Editing a nanobody against a MarR family regulator

Target, a Shewanella MarR family transcriptional regulator: MENNTNDLRAVSIFINAMSNHKLSKADILLLNYLMMKYAGFEQGKNFVINQSKIAEDFALKQPNVSRSIKKLVASGLLKSEGLNTFSIDMK

Starting nanobody, numbered sequentially: QVQLQESGGGLVQPGGSLRLSCAASGTRISLMLMGWYRQAPGKERELVASILLFDITFYAESVEGRFTISRDNVKNTLYLQMNSLKPEDTAMYYCRDILSDSWGQGTQVTVSS

Predicted complex (target, then binder):
């Protein structure tokens, strides 16, 4: 089986997010993407979000991507670290 | 290294159906963020459907209700079931591993009377 600690944490975060927040499909897509791309390496590692590429890759409008980022930050699912950098709290 | 191979395209009448397949190798499809994209002549490539962790799916408005993305983790294969096809669905269809930015070679779908 390909399960590891980061996969289990990703599952828990999604279940919590879907249970405790009113997330749109765009919000869930963005969280899923960020979790798969960044949280699997080092917990809490800072990263920059390329909003225009995400919008392009998923056929979203960039204001919707920006709104989703702000919502994820306000919900505590994504942490703003300043200077357009972010981290994911895996707890 | 991720390798993707599409198949299942062809010529079909309006209202018909096709199922596209994308065989993946070099990683397990259950761990990938996958998508189907299409490009019609003279147009930019556009997302058709994507499948995320927990089989959460997302569809372009133009295909919602008609197309279904799915995957078979045993066969390591991504699918696109296309129903109620329209001439405007005519395009080259590509599968993609979104995180690695790996693309297949494409399979042509032509919807014509």
């Amino acid at each position: 089986m390909e399960n590891n600690t980061n996969d289990l944490r990703a599952v828990s975060i999604f279940i919590n997010a879907m249970s405790n927040h009113k997330l749109s499909k765009a919000d869930i897509l963005l969280l899923n993407y960020l979790m798969m791309k960044y949280a699997g390496f080092e917990q809490g590692k800072n990263f920059v979000i390329n909003q225009s590429k995400i919008a392009e890759d998923f056929a979203l409008k960039q204001p919707n991507v920006s709104r989703s980022i702000k919502k994820l930050v306000a919900s505590g699912l994504l942490k703003s670290e300043g200077l357009n950098t972010f981290s994911i709290d895996m707890k | 290294q991720v390798q993707l191979q599409e198949s299942g395209g062809g010529l079909v009448q309006p209202g018909g159906s096709l199922r596209l397949s994308c065989a993946a190798s070099g990683t397990r499809i259950s761990l990938m963020l996958m998508g189907w994209y299409r490009q019609a002549p003279g147009k930019e490539r556009e997302l058709v459907a994507s499948i995320l962790l927990f089989d959460i799916t997302f569809y372009a408005e133009s295909v919602e209700g008609r197309f279904t993305i799915s995957r078979d983790n045993v066969k390591n294969t991504l699918y696109l079931q296309m129903n109620s096809l329209k001439p405007e669905d005519t395009a080259m269809y590509y599968c993609r591993d979104i995180l690695s930015d790996s693309w297949g070679q494409g399979t042509q779908v032509t919807v014509s009377s």

All structures and binding outcomes here come from computation rather than experiment.

Imagine a binder differing from the reference (the best design so far, initially the start) only by L52->F. How would its predicted affinity compare? Prediction: lower. In CDR2, L52 rests against the target's L29 and N32. The variant has no reliable pose, perhaps because the ring crowds these surroundings.

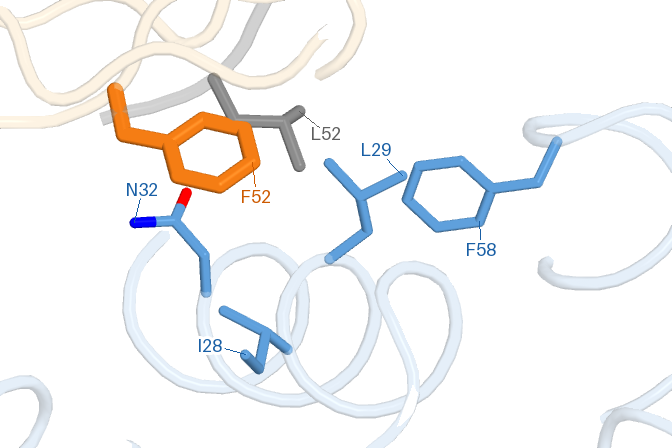
L52->F near target L29 and N32, with the old side chain gray, the new one orange and target residues blue. Throughout, dashed lines are the polar contacts of just the one model drawn; the text goes by what most predictions agree on, which may be fewer bonds.

Briefly: S50->H/F54->Q/R96->K/L99->R and predicted binding? Prediction: impaired, with no dependable pose. Binder S50 only grazes the target, but F54 covers target V11 and F14, R96 pairs with target D57, and L99 lies against target Y33, M36 and K37. Polar replacements may suit the greasy sites poorly, though no edit is isolated.

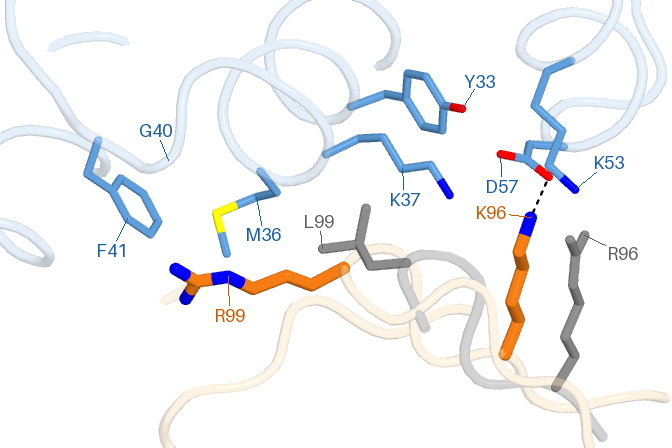
L99->R and R96->K with target Y33, M36, K37 and D57.

True or false: L31->I/R96->Y would cost the binder some predicted binding. Prediction: true, and the pose becomes uncertain. In CDR1, L31 only brushes target E2, D7 and M36. Tyrosine cannot replace the salt bridge from R96 in CDR3, making that edit the likelier cause.

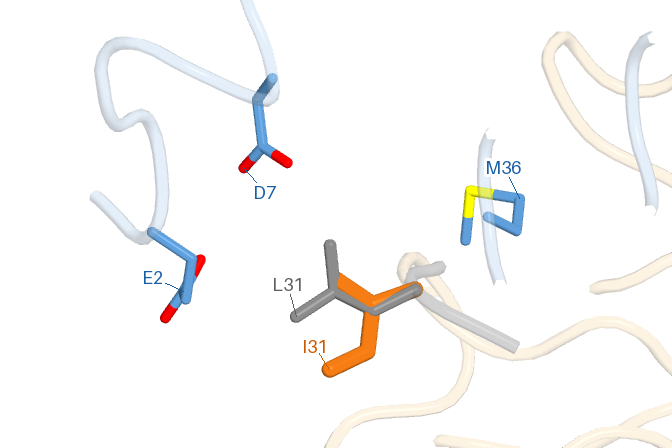
L31->I overlaid on the reference pose, near target E2, D7 and M36.

Where does L33->K/F54->D stand relative to the reference? Prediction: behind it, without a trustworthy pose. Binder L33 packs against target Y33 and M36, and F54 against target V11 and F14. Burying charge at either hydrophobic patch is probably costly.

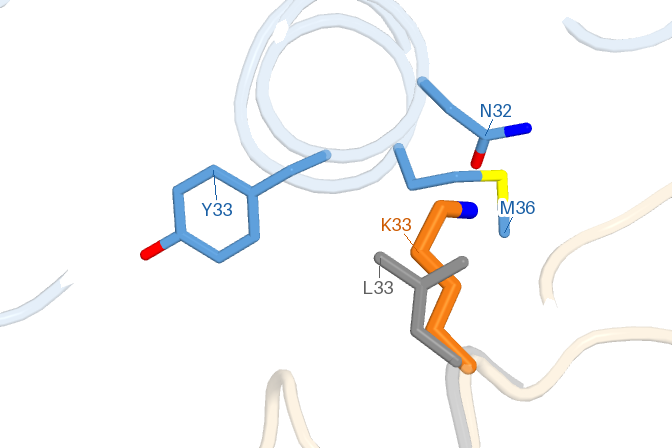
L33->K overlaid on the reference pose, near target Y33 and M36.

Is L52->F/R96->Y/L99->F/D101->Y expected to be a better binder? Prediction: no, a poorer one, with no settled pose. Aromatic rings replace two packing leucines, the arginine that pairs with target D57, and an aspartate grazing target K53. Crowding and lost charge are both plausible causes.

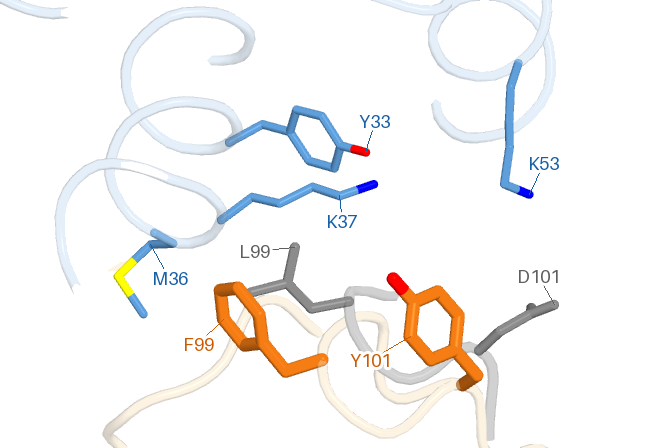
L99->F and D101->Y overlaid on the reference pose, near target Y33, K37 and K53.

Suppose the only edits are S50->D/R96->S. How would modelled affinity compare? Prediction: lower, and the binder cannot be placed reliably. Aspartate adds charge where S50 skims target F58, while serine gives up the salt bridge to target D57. Either could hurt.

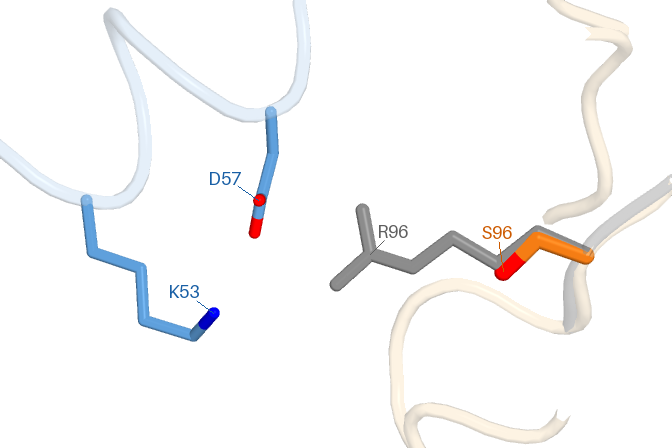
R96->S overlaid on the reference pose, near target K53 and D57.

What does L33->V/I98->L do to predicted binding? Prediction: improves it, and both edits enter the reference. The smaller V33 keeps target M36 and trades target Y33 for F58, which binder position 98 still touches. Binder D101 also gains a salt bridge to target K53. Reshaping these hydrophobic side chains may seat the loops better, but the edits share the credit.

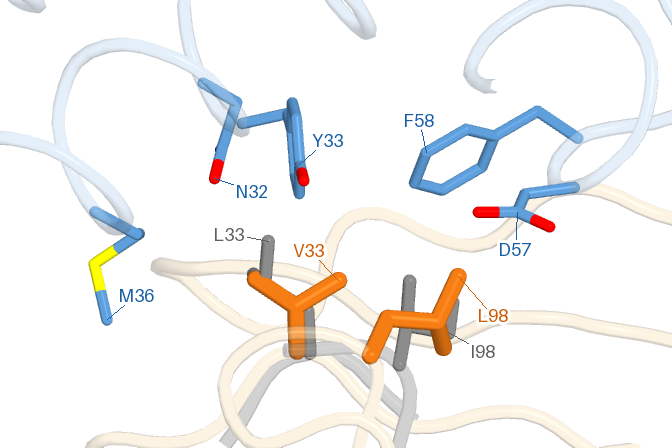
L33->V and I98->L with target Y33, M36 and F58.

True or false: F54->L would weaken predicted binding. Prediction: false; it gains binding and is carried forward. Leucine keeps the ring's contacts with target V11 and F14 and adds I15. A flexible, branched side chain seems to fit this hydrophobic helix face better.

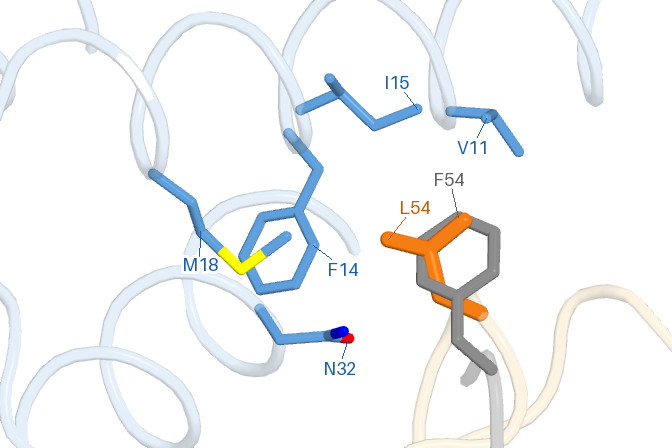
F54->L with target V11, F14 and I15.

Where does L53->V rank against the reference? Prediction: behind it. Valine keeps the backbone hydrogen bond to target N32 and packs against target F14 and N32. Binder V33 gains target N32, but binder I56 loses target F14. These mixed changes do not clearly explain the drop.

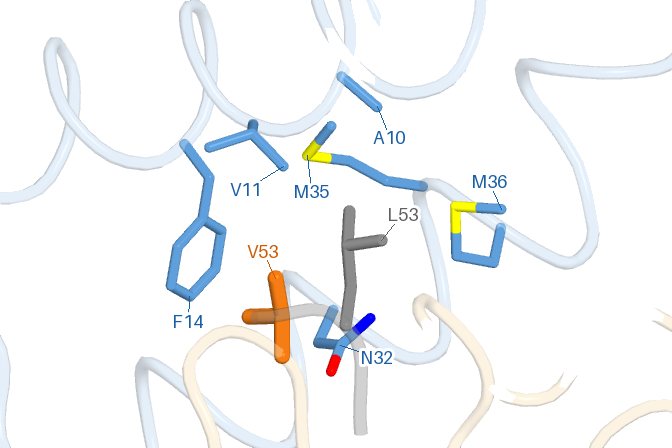
L53->V with target F14, N32 and M36.

Could you check whether L52->M/F58->G makes a better binder? Prediction: no, a far poorer one, lacking a credible pose. Binder L52 and F58 both pack on target L29, with F58 also covering target K25. Glycine removes that side chain and loosens the backbone, which methionine may be unable to offset.

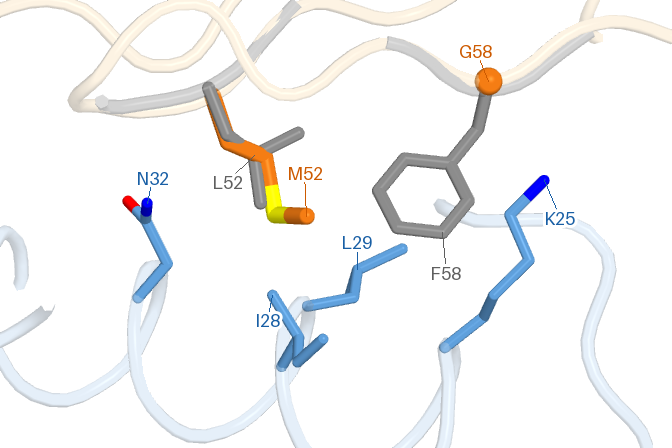
L52->M and F58->G overlaid on the reference pose, near target K25, L29 and N32.

Imagine instead L52->F/F58->Q. How would predicted affinity compare? Prediction: higher, and this becomes the reference. F52 keeps target L29 and N32 and reaches target F58. Q58 retains target L29 and hydrogen-bonds to the backbone of target F58, while binder T57 gains a backbone hydrogen bond to target K25. L52->F alone fared worse in the starting design, so glutamine may make room for the ring, although the intervening edits could also matter.

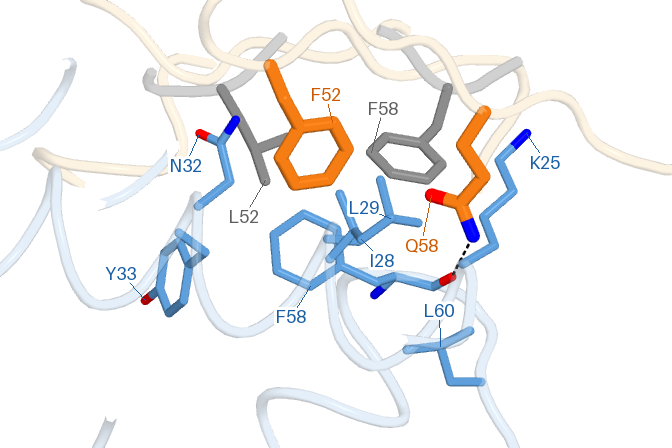
L52->F and F58->Q with target K25, L29, N32 and F58.

Briefly: L53->V/Q58->L/L98->I/S100->T and modelled binding? Prediction: impaired. V53 trades target V11 for packing on F14 and N32, I98 adds target D57, and position 100 makes no lasting contact either way. L58 packs on target L29 and F58 but cannot make glutamine's hydrogen bond, and binder V33 loses target M36. Those losses may outweigh the added packing.

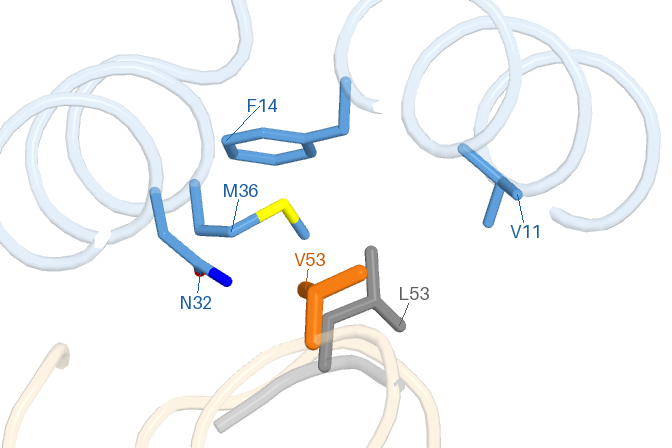
L53->V with target V11, F14, N32 and M36.

True or false: R96->N would cost predicted binding. Prediction: true, a great deal, and no reliable pose remains. This trial isolates the arginine. Asparagine is short and neutral, so the salt bridge to target D57 apparently matters more than any repulsion from nearby target K53.

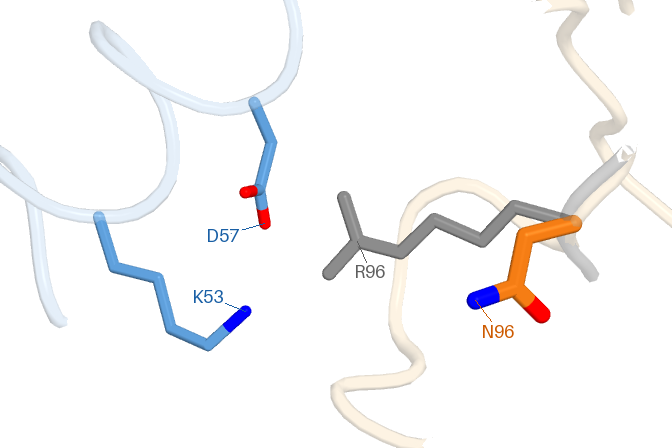
R96->N overlaid on the reference pose, near target K53 and D57.

Would you tell me where L31->Y/I56->P stands? Prediction: far behind the reference. Y31 leaves target D7 to pack on target N3 and hydrogen-bond to its backbone, and P56 moves from target F14 to L29. Binder D101 gains a salt bridge to target K37, but binder V33 loses its packing on target F58, and Q58 its hydrogen bond there. Proline may distort CDR2, or tyrosine may shift the binder.

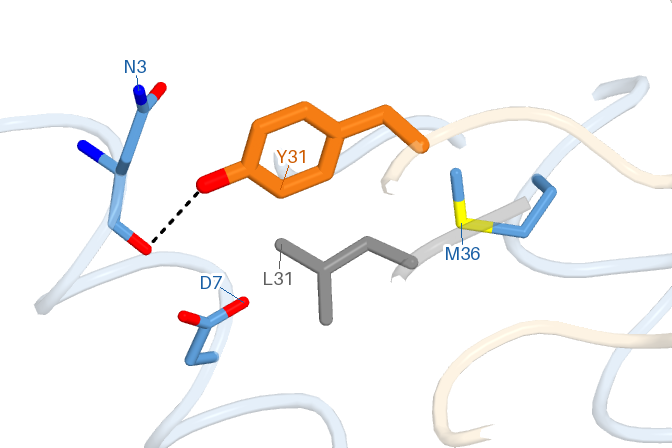
L31->Y with target N3, D7 and M36.

Is V33->L/F52->K/L53->Y/L99->F predicted to bind better? Prediction: no, far worse, with no convincing pose. Binder positions 33, 53 and 99 all touch target M36 and all grow, while lysine replaces the ring lying on target L29, N32 and F58. Overpacking and buried charge could each contribute.

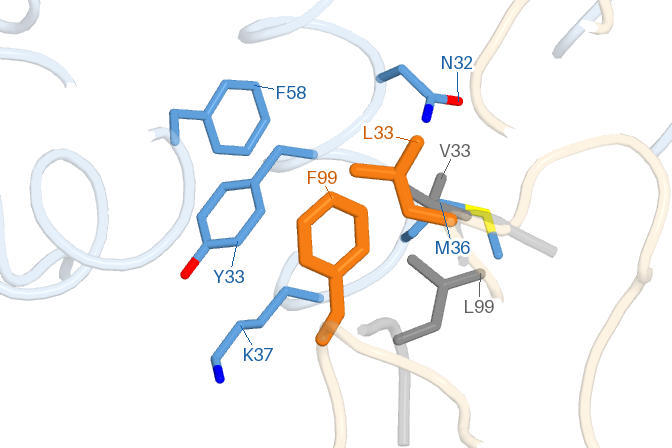
L99->F and V33->L with target Y33, M36, K37 and F58.

Consider a binder differing only by L31->H/L53->I/I56->L/R96->G. How would computed affinity compare? Prediction: much lower, with the pose unresolved. The first three edits alter side chains touching target D7, V11 and M36, and F14, respectively. Glycine removes the salt bridge to target D57, which may be enough to explain the result.

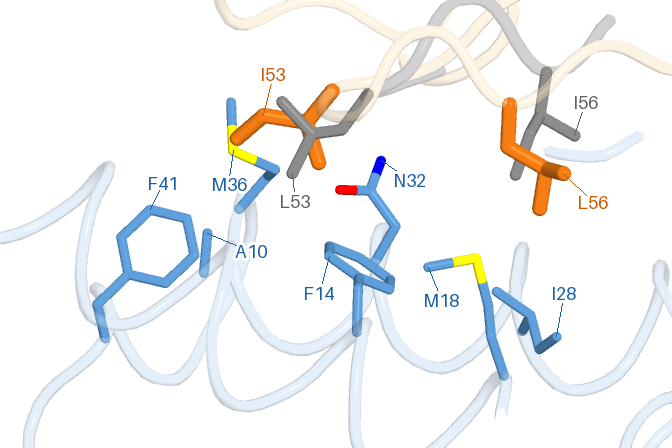
L53->I and I56->L with target F14, N32 and M36.

What about I29->V/S30->R/M32->K/L53->V and predicted binding? Prediction: improved, and all four edits are kept. Binder positions 29, 30 and 32 had no lasting target contact. V29 still has none, but R30 forms a salt bridge with target D7 and K32 packs against target M36. V53 loses target V11 while keeping M36 and the backbone hydrogen bond to N32. Since L53->V alone fared worse earlier, the new CDR1 contacts probably supply the gain.

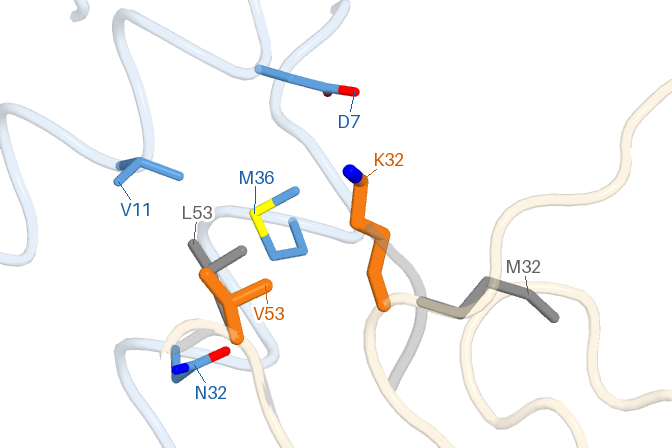
L53->V and M32->K with target D7, V11, N32 and M36.

That design is the overall best, with a confidently modelled interface and predicted binding far better than the start: QVQLQESGGGLVQPGGSLRLSCAASGTRVRLKVMGWYRQAPGKERELVASIFVLDITQYAESVEGRFTISRDNVKNTLYLQMNSLKPEDTAMYYCRDLLSDSWGQGTQVTVSS

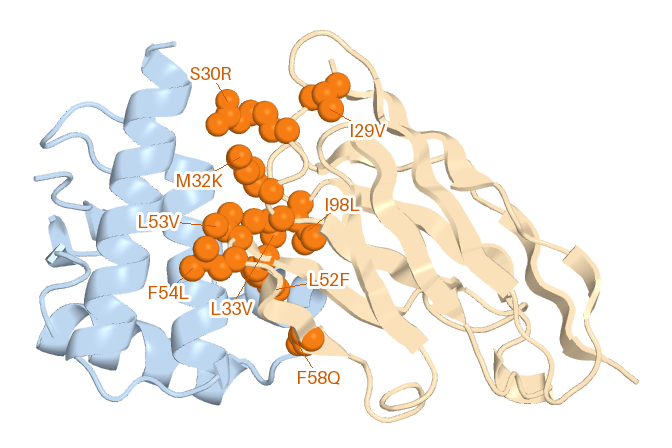
The final complex, target pale blue and binder pale orange, with side chains that differ from the start as orange spheres.

The predictions favor a binder that covers the target's hydrophobic patches with closely fitting side chains. These are V33 and L99 against target Y33 and M36, L54 and I56 against target F14, and framework L47 with F52 and L98 around target F58. F52 is favored only in company with Q58, which hydrogen-bonds to the target backbone.

Among polar contacts, the predictions most clearly favor arginine at binder position 96, facing target D57. Every variant replacing it fares worse, even one with lysine, though only asparagine is tried alone. The best design also pairs R30 with target D7 and D101 with target K53, and keeps hydrogen bonds from framework Y37 and the CDR2 backbone.

The predictions argue against charge at binder positions 33, 52, 54 and 99, extra bulk around target M36, and proline at 56 or glycine at 58, although these warnings all come from combined edits.